Designing an antibody Fv against a bacterial DUF433 domain-containing protein

The target, a DUF433 domain-containing protein: MRSAVVKIDPDILGGTPCFADTRVPVKTLFDYLEGGDNLDTFLDEFPSVKREQAVALLEESRQALLAA

The starting Fv, numbered sequentially along each chain: VH: QVQLVQSGSEVKKPGASVTVSCKASGYTFTDLNMHWVRQAPGQGLEWIGWIRPNDGRTNYGQKFEDRVSMTRETSISTAYMELRSLRSDDTAVYYCLTTDPGYRRTFVYWGQGTLVTVSS VL: DIQMTQSPSTLSASVGDRVTITCRASQTIDINLAWYQQKPGKAPNILIYKASNLYNGVPARFSGGGSGTEFTLTISGLQPDDFATYYCQQGRTRSPTFGQGTKVEIK

Predicted complex (target, then binder):
């Protein structure tokens, strides 16, 4: 999957997929939502992630599931 | 590698204030909240609060709200915790600590601890 | 605040034993629980996150279980390195709290 908001860089957390221009793994958003937090709480705890990046990731995930 | 290095031990009298510093390295200081906990001798861990380094916003434990202030200096990647109106039961090891984003609200990185002794 | 209560406070065991420590939350925390090991004079180390997931490099003899309000940490085949104090911690809220600790001592 190629994504405008996901970056894989071997020098950032060993190549863990992260939000672009951050060191925050994209899985962290899902961990927070699954753990009972809302998007505002996630963004407050990870200020390097912009709201539009998080929403775009959720939209990409929705589209990937629907295309399957 | 992430390191959190704290200031040295302190001895204080009741009614005084103490400030503990925590210098961070090995990650972008403004990316993660810095938390503080304490541990009284022979006792468990007690969460004090966090500071968000990018804008200085704080969230304090209810027990500490009117006595604690957390600040930071981003240019030197350092967080500070001030505890005021000290009492003998504030004697504890104070830790700074932070999470790793890959491990849901789990404290992976800890400072070495700072012993604060409050005695009359 | 969510209160975390551990039992027992102290546990005596021998090398090779299977030991179980429990942690109870005053309200549901779903699976938002972590376990830490602390040795004298040192800061705690993470063992388990999200109730049952081993942190990277933690020996497989450690396991975690539970959800909601009741959780366990199990050490299968206790080793000399495992004599320490163990803490649970809830991460359901932005104001995390810790259990009071369980000291595992050599019998």
């Amino acid at each position: 999957m190629r994504s405008a908001v996901v970056k894989i860089d071997p020098d950032i957390l060993g190549g863990t997929p992260c939000f672009a221009d951050t060191r925050v793994p994209v899985k962290t958003l899902f961990d927070y939502l699954e753990g009972g937090d809302n998007l505002d709480t996630f963004l407050d705890e990870f200020p390097s992630v912009k709201r539009e990046q998080a929403v775009a990731l959720l939209e990409e995930s929705r589209q990937a599931l629907l295309a399957a | 590698q992430v390191q959190l290095v704290q200031s040295g031990s302190e001895v204080k009298k009741p009614g005084a204030s103490v400030t503990v510093s925590c210098k961070a390295s090995g990650y972008t200081f403004t990316d993660l909240n810095m938390h503080w906990v304490r541990q009284a001798p022979g006792q468990g861990l007690e969460w004090i609060g966090w500071i968000r380094p990018n804008d200085g916003r704080t969230n304090y434990g209810q027990k500490f709200e009117d006595r604690v202030s957390m600040t930071r200096e981003t240019s030197i990647s350092t967080a500070y915790m001030e505890l005021r109106s000290l009492r003998s039961d504030d004697t504890a090891v104070y830790y700074c600590l932070t999470t790793d984003p890959g491990y849901r609200r789990t404290f992976v990185y800890w400072g070495q601890g700072t012993l604060v002794t409050v005695s009359s | 605040d969510i209160q975390m209560t551990q039992s027992p406070s102290t546990l005596s065991a021998s090398v090779g034993d299977r030991v179980t420590i429990t942690c109870r939350a005053s309200q549901t925390i779903d699976i938002n629980l972590a376990w830490y090991q602390q040795k004298p004079g040192k800061a705690p180390n993470i063992l388990i996150y999200k109730a049952s997931n081993l942190y990277n490099g933690v020996p497989a003899r450690f396991s975690g279980g539970g959800s909601g309000t009741e959780f366990t940490l199990t050490i299968s085949g206790l080793q000399p390195d495992d004599f320490a104090t163990y803490y649970c911690q809830q991460g359901r809220t932005r104001s995390p709290t810790f259990g009071q600790g369980t000291k595992v001592e050599i019998k």

All structures here are computed, and each outcome reflects a predicted interface rather than a measured affinity.

What happens with VH R104Y, in CDR-H3? Result: computed binding goes down. The arginine lies against target D31, Y32 and G35, hydrogen-bonds to the G35 backbone and forms a salt bridge with D37. Tyrosine keeps only the packing on D31 and Y32, apparently retaining the bulk without the polar links. The starting design remains the parent.

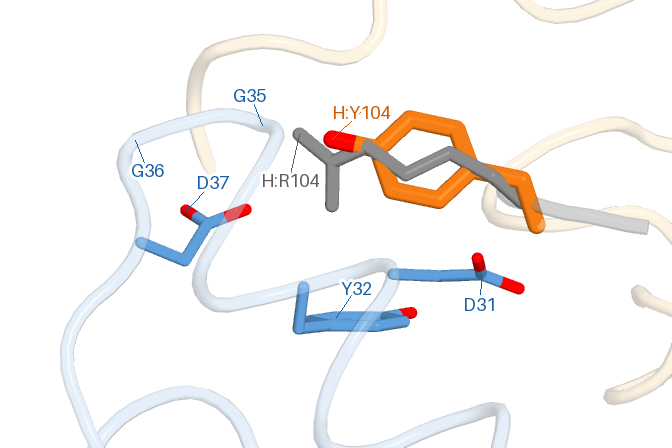
VH R104Y near target D31, Y32, G35 and D37, with the old side chain gray, the new one orange and target residues blue. Each close-up shows one of several predicted models, with close polar atoms joined by dashes; some don't hold up in repeat predictions, and the text doesn't count them.

How does VL R94Y, in CDR-L3, fare? Result: predicted binding is much weaker. The parent's arginine rests on a target helix at T41, D44 and E45, pairing with both acids. The mutant cannot be placed reliably on the target, plausibly because a neutral ring suits this acidic patch poorly.

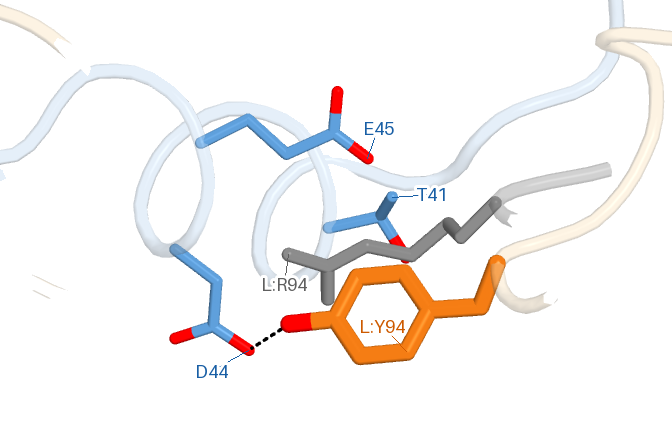
VL R94Y beside target T41, D44 and E45.

What about VH G102E, in CDR-H3? Result: the mutant underperforms in silico. The glycine backbone hydrogen-bonds to target K27, whereas glutamate only grazes target T28 and D31. VH R104, VL N32 and VL R94 each lose a contact too. A long acidic side chain may crowd the loop or repel target D31.

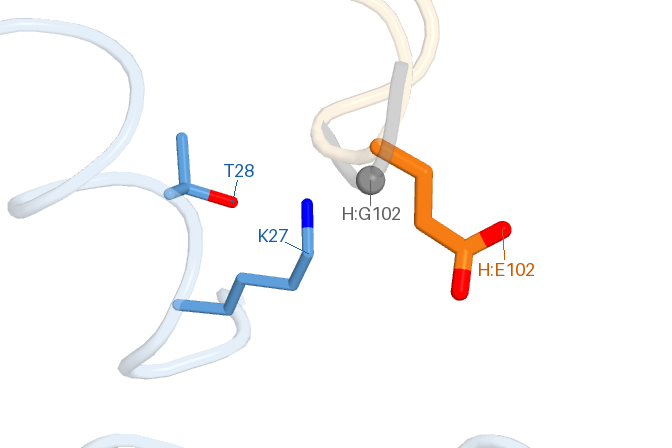
VH G102E beside target K27 and T28.

What does VH R104S do? Result: computed binding goes up, and this mutant becomes the parent. Serine gives up the arginine's contacts, instead hydrogen-bonding to target Y32 and E45 and touching F46. The interface shifts: VH D31 reaches target S48 and VH N33 engages the D44 backbone and P47, while the VH R52 salt bridge to D44 is among the losses. A small polar residue seems to allow a fit that arginine and tyrosine do not.

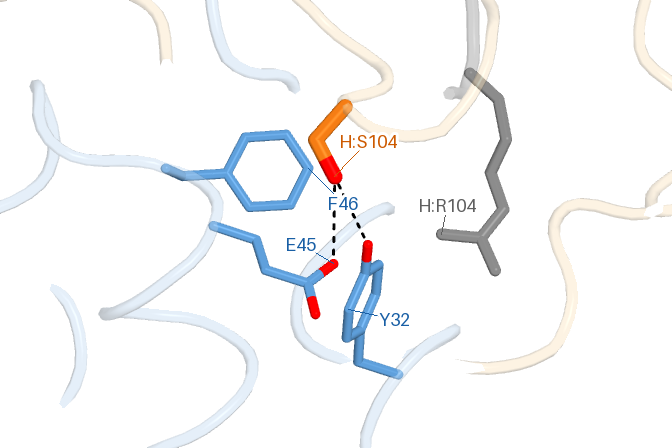
VH R104S with target Y32, E45 and F46, the old binder overlaid on the new pose.

What follows from combining VH L32V in CDR-H1 with P101K and R105G in CDR-H3? Result: predicted binding is far weaker. In the parent, VH L32 skims target P47, VH P101 rests on R23, and VH R105 lies against Y32 while pairing with D37 and E45. The mutant has no dependable pose. Removing two salt bridges and putting lysine beside an arginine could both hurt, but their effects are not separated.

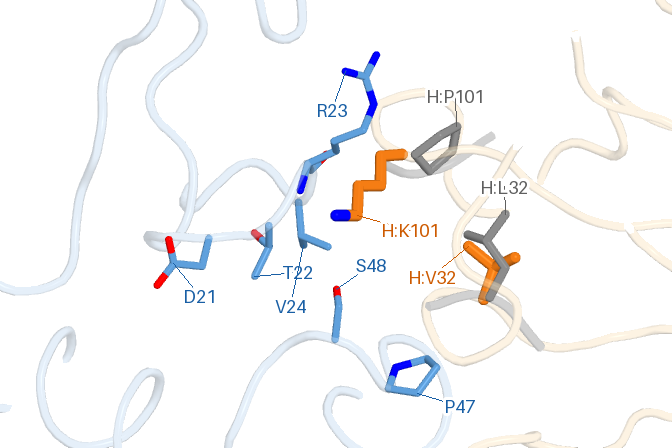
VH P101K and L32V near target R23, V24 and P47, overlaid on the parent's pose.

How does VH R52F, in CDR-H2, fare together with VL R92I and R94L, in CDR-L3? Result: computed binding drops sharply. VH R52 normally hydrogen-bonds to the backbone of target L43 and D44, VL R92 engages G35 and D37, and VL R94 holds T41 and D44. Hydrophobic side chains can supply none of these polar links, which may be why the model finds no convincing placement.

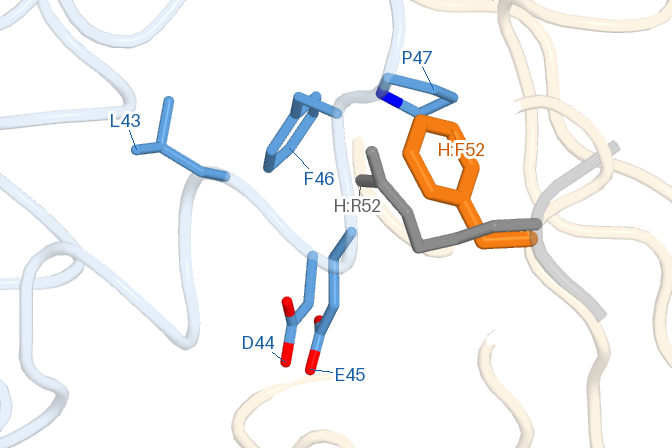
VH R52F near target L43, D44 and P47, overlaid on the parent's pose.

What about VH T30Y and N33Y in CDR-H1, plus VL K50R in CDR-L2? Result: the mutant underperforms by a wide margin in silico. VH position 30 still just brushes target P47. VH Y33 trades the asparagine's contacts with the D44 backbone and P47 for a hydrogen bond to D44 and packing on E45. VL R50 goes beyond the lysine's faint contact with target D31, gripping it and pairing with E34. Although VH D31, W50 and R52 each lose a contact, this mix of gains and losses does not explain so large a fall.

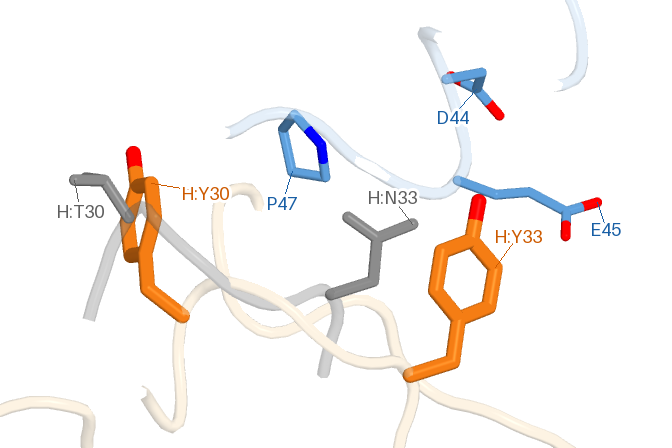
VH N33Y and T30Y beside target D44, E45 and P47.

What is the effect of VH R52L? Result: it is expected to reduce affinity. Leucine still touches target D44 but loses P47 and both hydrogen bonds to the L43 and D44 backbone. VH N33 and W50 lose contacts as well. Arginine probably suits this spot because it can donate hydrogen bonds to carbonyls at the end of the helix.

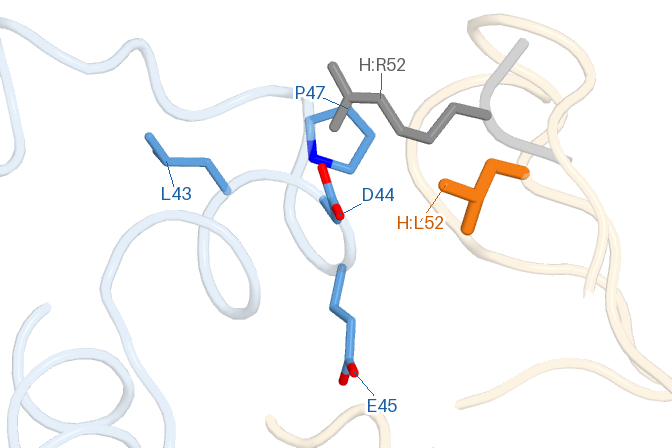
VH R52L beside target L43, D44, E45 and P47.

And if VH R52L comes with R57F, also in CDR-H2, and G102Y? Result: computed binding goes down steeply. No trustworthy pose emerges. The mutant removes the backbone bonds of VH R52 and the salt bridge from VH R57 to target D44, and adds a ring where glycine skims R23, P25 and T28. R52L alone costs less, so the other changes probably contribute.

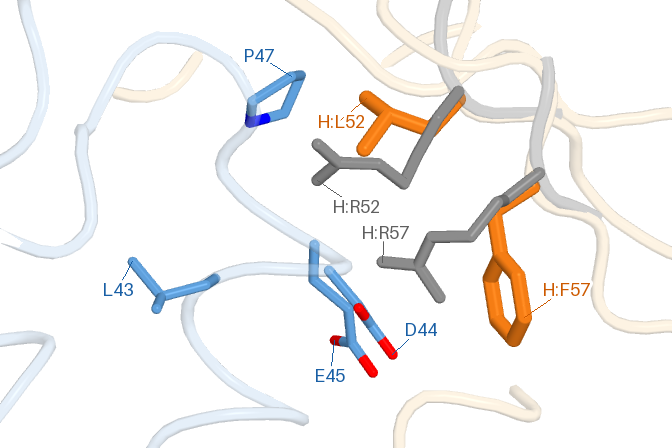
VH R52L and R57F near target L43, D44 and P47, overlaid on the parent's pose.

How does VL R94I compare with the parent? Result: predicted binding is much weaker. Isoleucine can reproduce neither the arginine's hydrogen bond to target T41 nor its salt bridge with D44. As with tyrosine, the complex cannot be modelled with confidence, suggesting that this position needs charge or flexible reach.

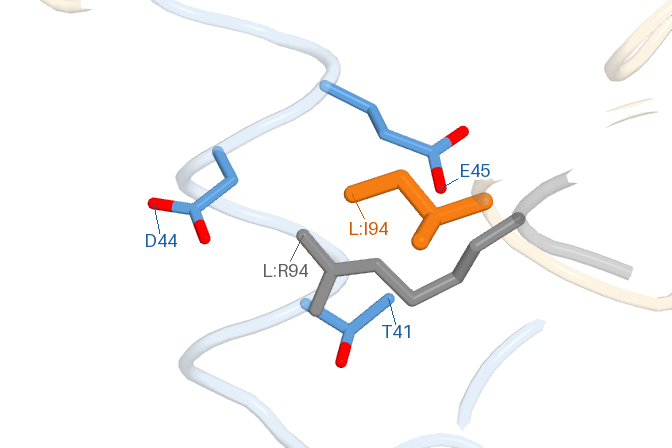
VL R94I beside target T41, D44 and E45.

What about VL R94K? Result: computed binding is about the same, and the parent is kept. Lysine preserves the packing and hydrogen bond at target T41, though not the D44 salt bridge. A long, positive side chain near the acids therefore seems to matter more than that particular pairing.

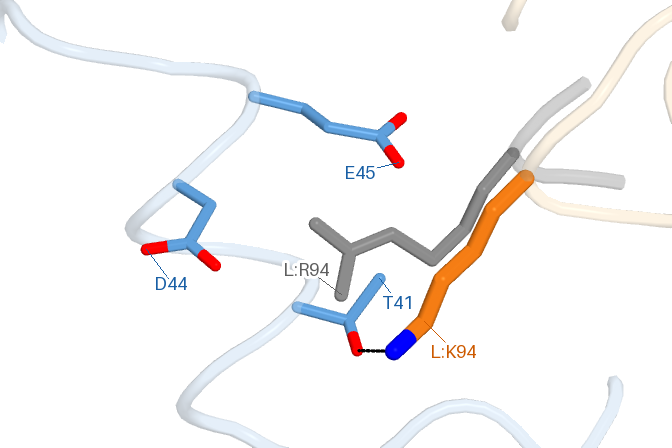
VL R94K beside target T41, D44 and E45.

What does VH L32V do by itself? Result: the mutant performs much like the parent in silico and is not adopted. Both side chains only graze target P47, so shortening the leucine gives up little. This points to P101K, R105G or the combination as the source of the earlier triple mutant's drop.

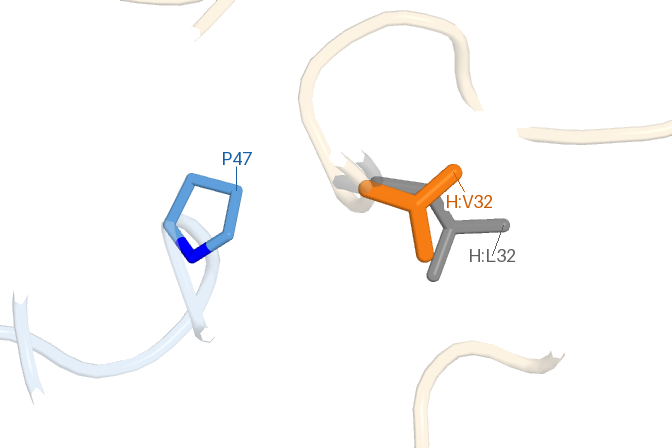
VH L32V beside target P47.

How does VH G102S fare? Result: predicted binding is essentially unchanged, so glycine stays. Serine turns faint contacts with target R23, P25 and T28 into packing on P25, while VL R94 loses its hydrogen bond to T41. The position appears to accept a small neutral side chain more readily than glutamate.

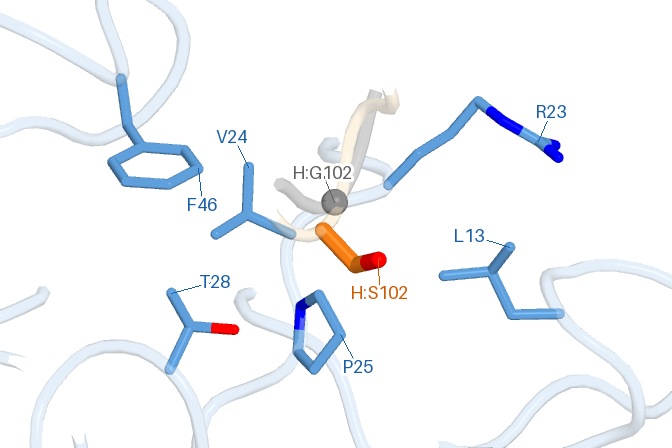
VH G102S near target R23, P25 and T28.

What happens with VH R57H? Result: computed binding goes down. Histidine, shorter and mostly uncharged, hardly reaches target D44, with which the arginine forms a salt bridge. VH R52 takes up that pairing but loses both backbone hydrogen bonds, and VL R94 loses its bond to T41. VH R57 may thus leave R52 free to engage the backbone.

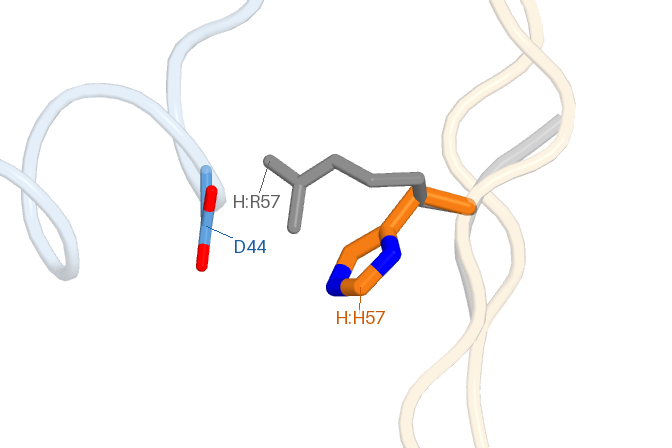
VH R57H beside target D44.

What is the effect of VH D31H, in CDR-H1? Result: it is expected to enhance affinity, and the mutant becomes the parent. Both residues lie against target S48, and the only contact difference is the loss of the hydrogen bond from VL R94 to T41, so contacts do not explain the gain. Removing a negative charge near an acidic target may help.

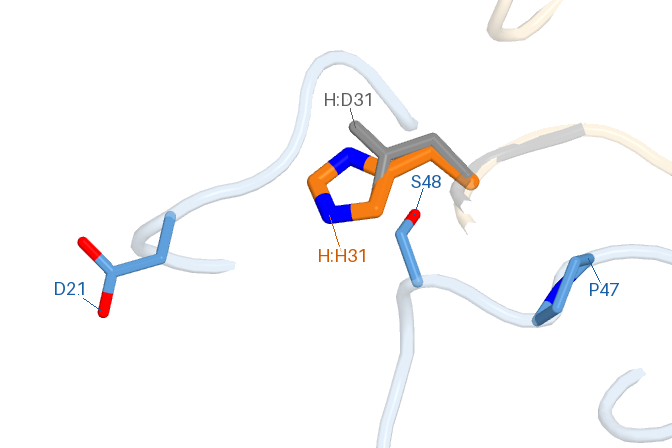
VH D31H near target D21, P47 and S48.

What about VH N54P in CDR-H2, with Y103F and V108D in CDR-H3? Result: the mutant outperforms the parent in silico, and all three changes are carried forward. Proline packs against target P47, which asparagine only brushes, and VH D100 gains a salt bridge with target R23. VH positions 103 and 108 make no lasting target contact before or after. Better packing or altered loop shape could be responsible, but no single change can be credited.

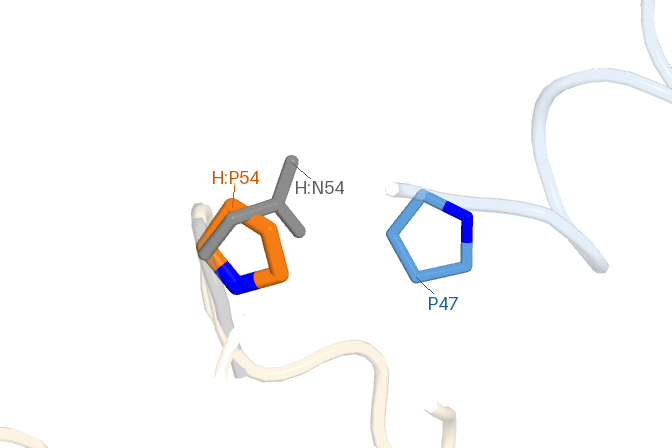
VH N54P beside target P47.

What follows from VH P54N and P101G together with VL T93V, in CDR-L3? Result: predicted binding is far weaker. VH N54 slips back to a faint contact with target P47, and G101 loses the proline's close fit against R23, V24 and F46. VH D100 swaps its salt bridge with R23 for a backbone hydrogen bond. Neither residue at VL 93 steadily touches the target. Losing two rigid rings may loosen both VH loops.

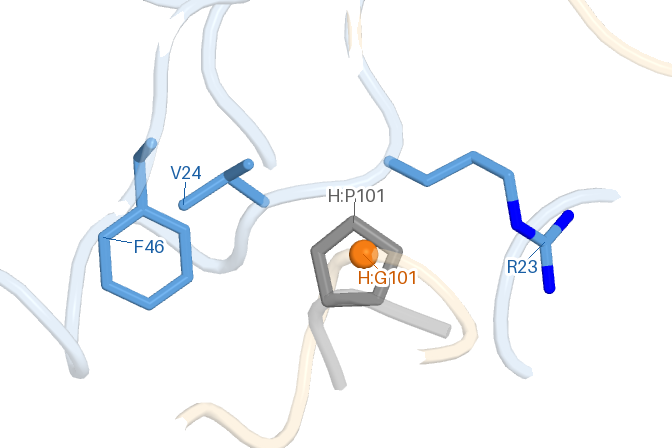
VH P101G near target R23, V24 and F46 in the triple mutant.

How does VH P101G fare alone? Result: computed binding goes down, and the parent stays. Glycine merely skims target R23, V24, P25 and F46, while VL K50 pairs with target D31 but comes close to the like-charged K27. Proline probably both fills this patch and stiffens CDR-H3. The triple mutant's larger drop suggests an added cost from VH P54N, VL T93V or both.

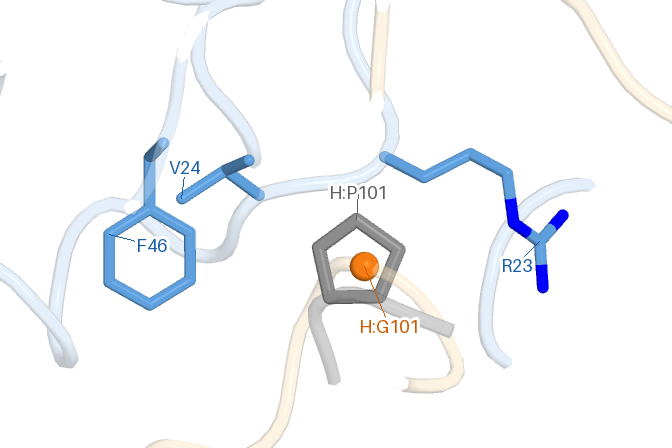
VH P101G alone near target R23, V24 and F46.

The best design overall carries VH D31H, N54P, Y103F, R104S and V108D. Its interface is modelled with confidence, and its predicted binding is far stronger than that of the starting design.

Its sequence: VH: QVQLVQSGSEVKKPGASVTVSCKASGYTFTHLNMHWVRQAPGQGLEWIGWIRPPDGRTNYGQKFEDRVSMTRETSISTAYMELRSLRSDDTAVYYCLTTDPGFSRTFDYWGQGTLVTVSS VL: DIQMTQSPSTLSASVGDRVTITCRASQTIDINLAWYQQKPGKAPNILIYKASNLYNGVPARFSGGGSGTEFTLTISGLQPDDFATYYCQQGRTRSPTFGQGTKVEIK

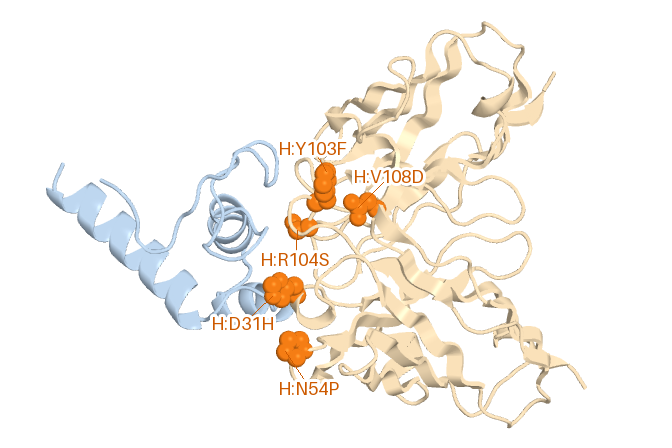
The final complex, with the target pale blue, the binder pale orange and side chains that differ from the start as orange spheres.

For this target, the predictions favor long, positive side chains around the acidic D37, D44 and E45. VH R57 pairs with D44, VH R52 bonds to the L43 and D44 backbone, and VL 94 takes arginine or lysine. VH R105 spans D37 and E45, and VL R92 holds G35, though neither is tested alone.

Beside these charges, the predictions favor compact residues: proline at VH 101 against target R23, V24 and F46, serine at VH 104 against F46, and glycine or serine at VH 102. Histidine is preferred to aspartate at VH 31, by target S48. VH P54 on target P47 and VH D100 paired with R23 belong to the best interface, although their individual worth is unresolved.

The changes to avoid, by these predictions, are hydrophobic replacements at VH 52 or VL 94, histidine at VH 57, glycine at VH 101, glutamate at VH 102 and bulky side chains at VH 104.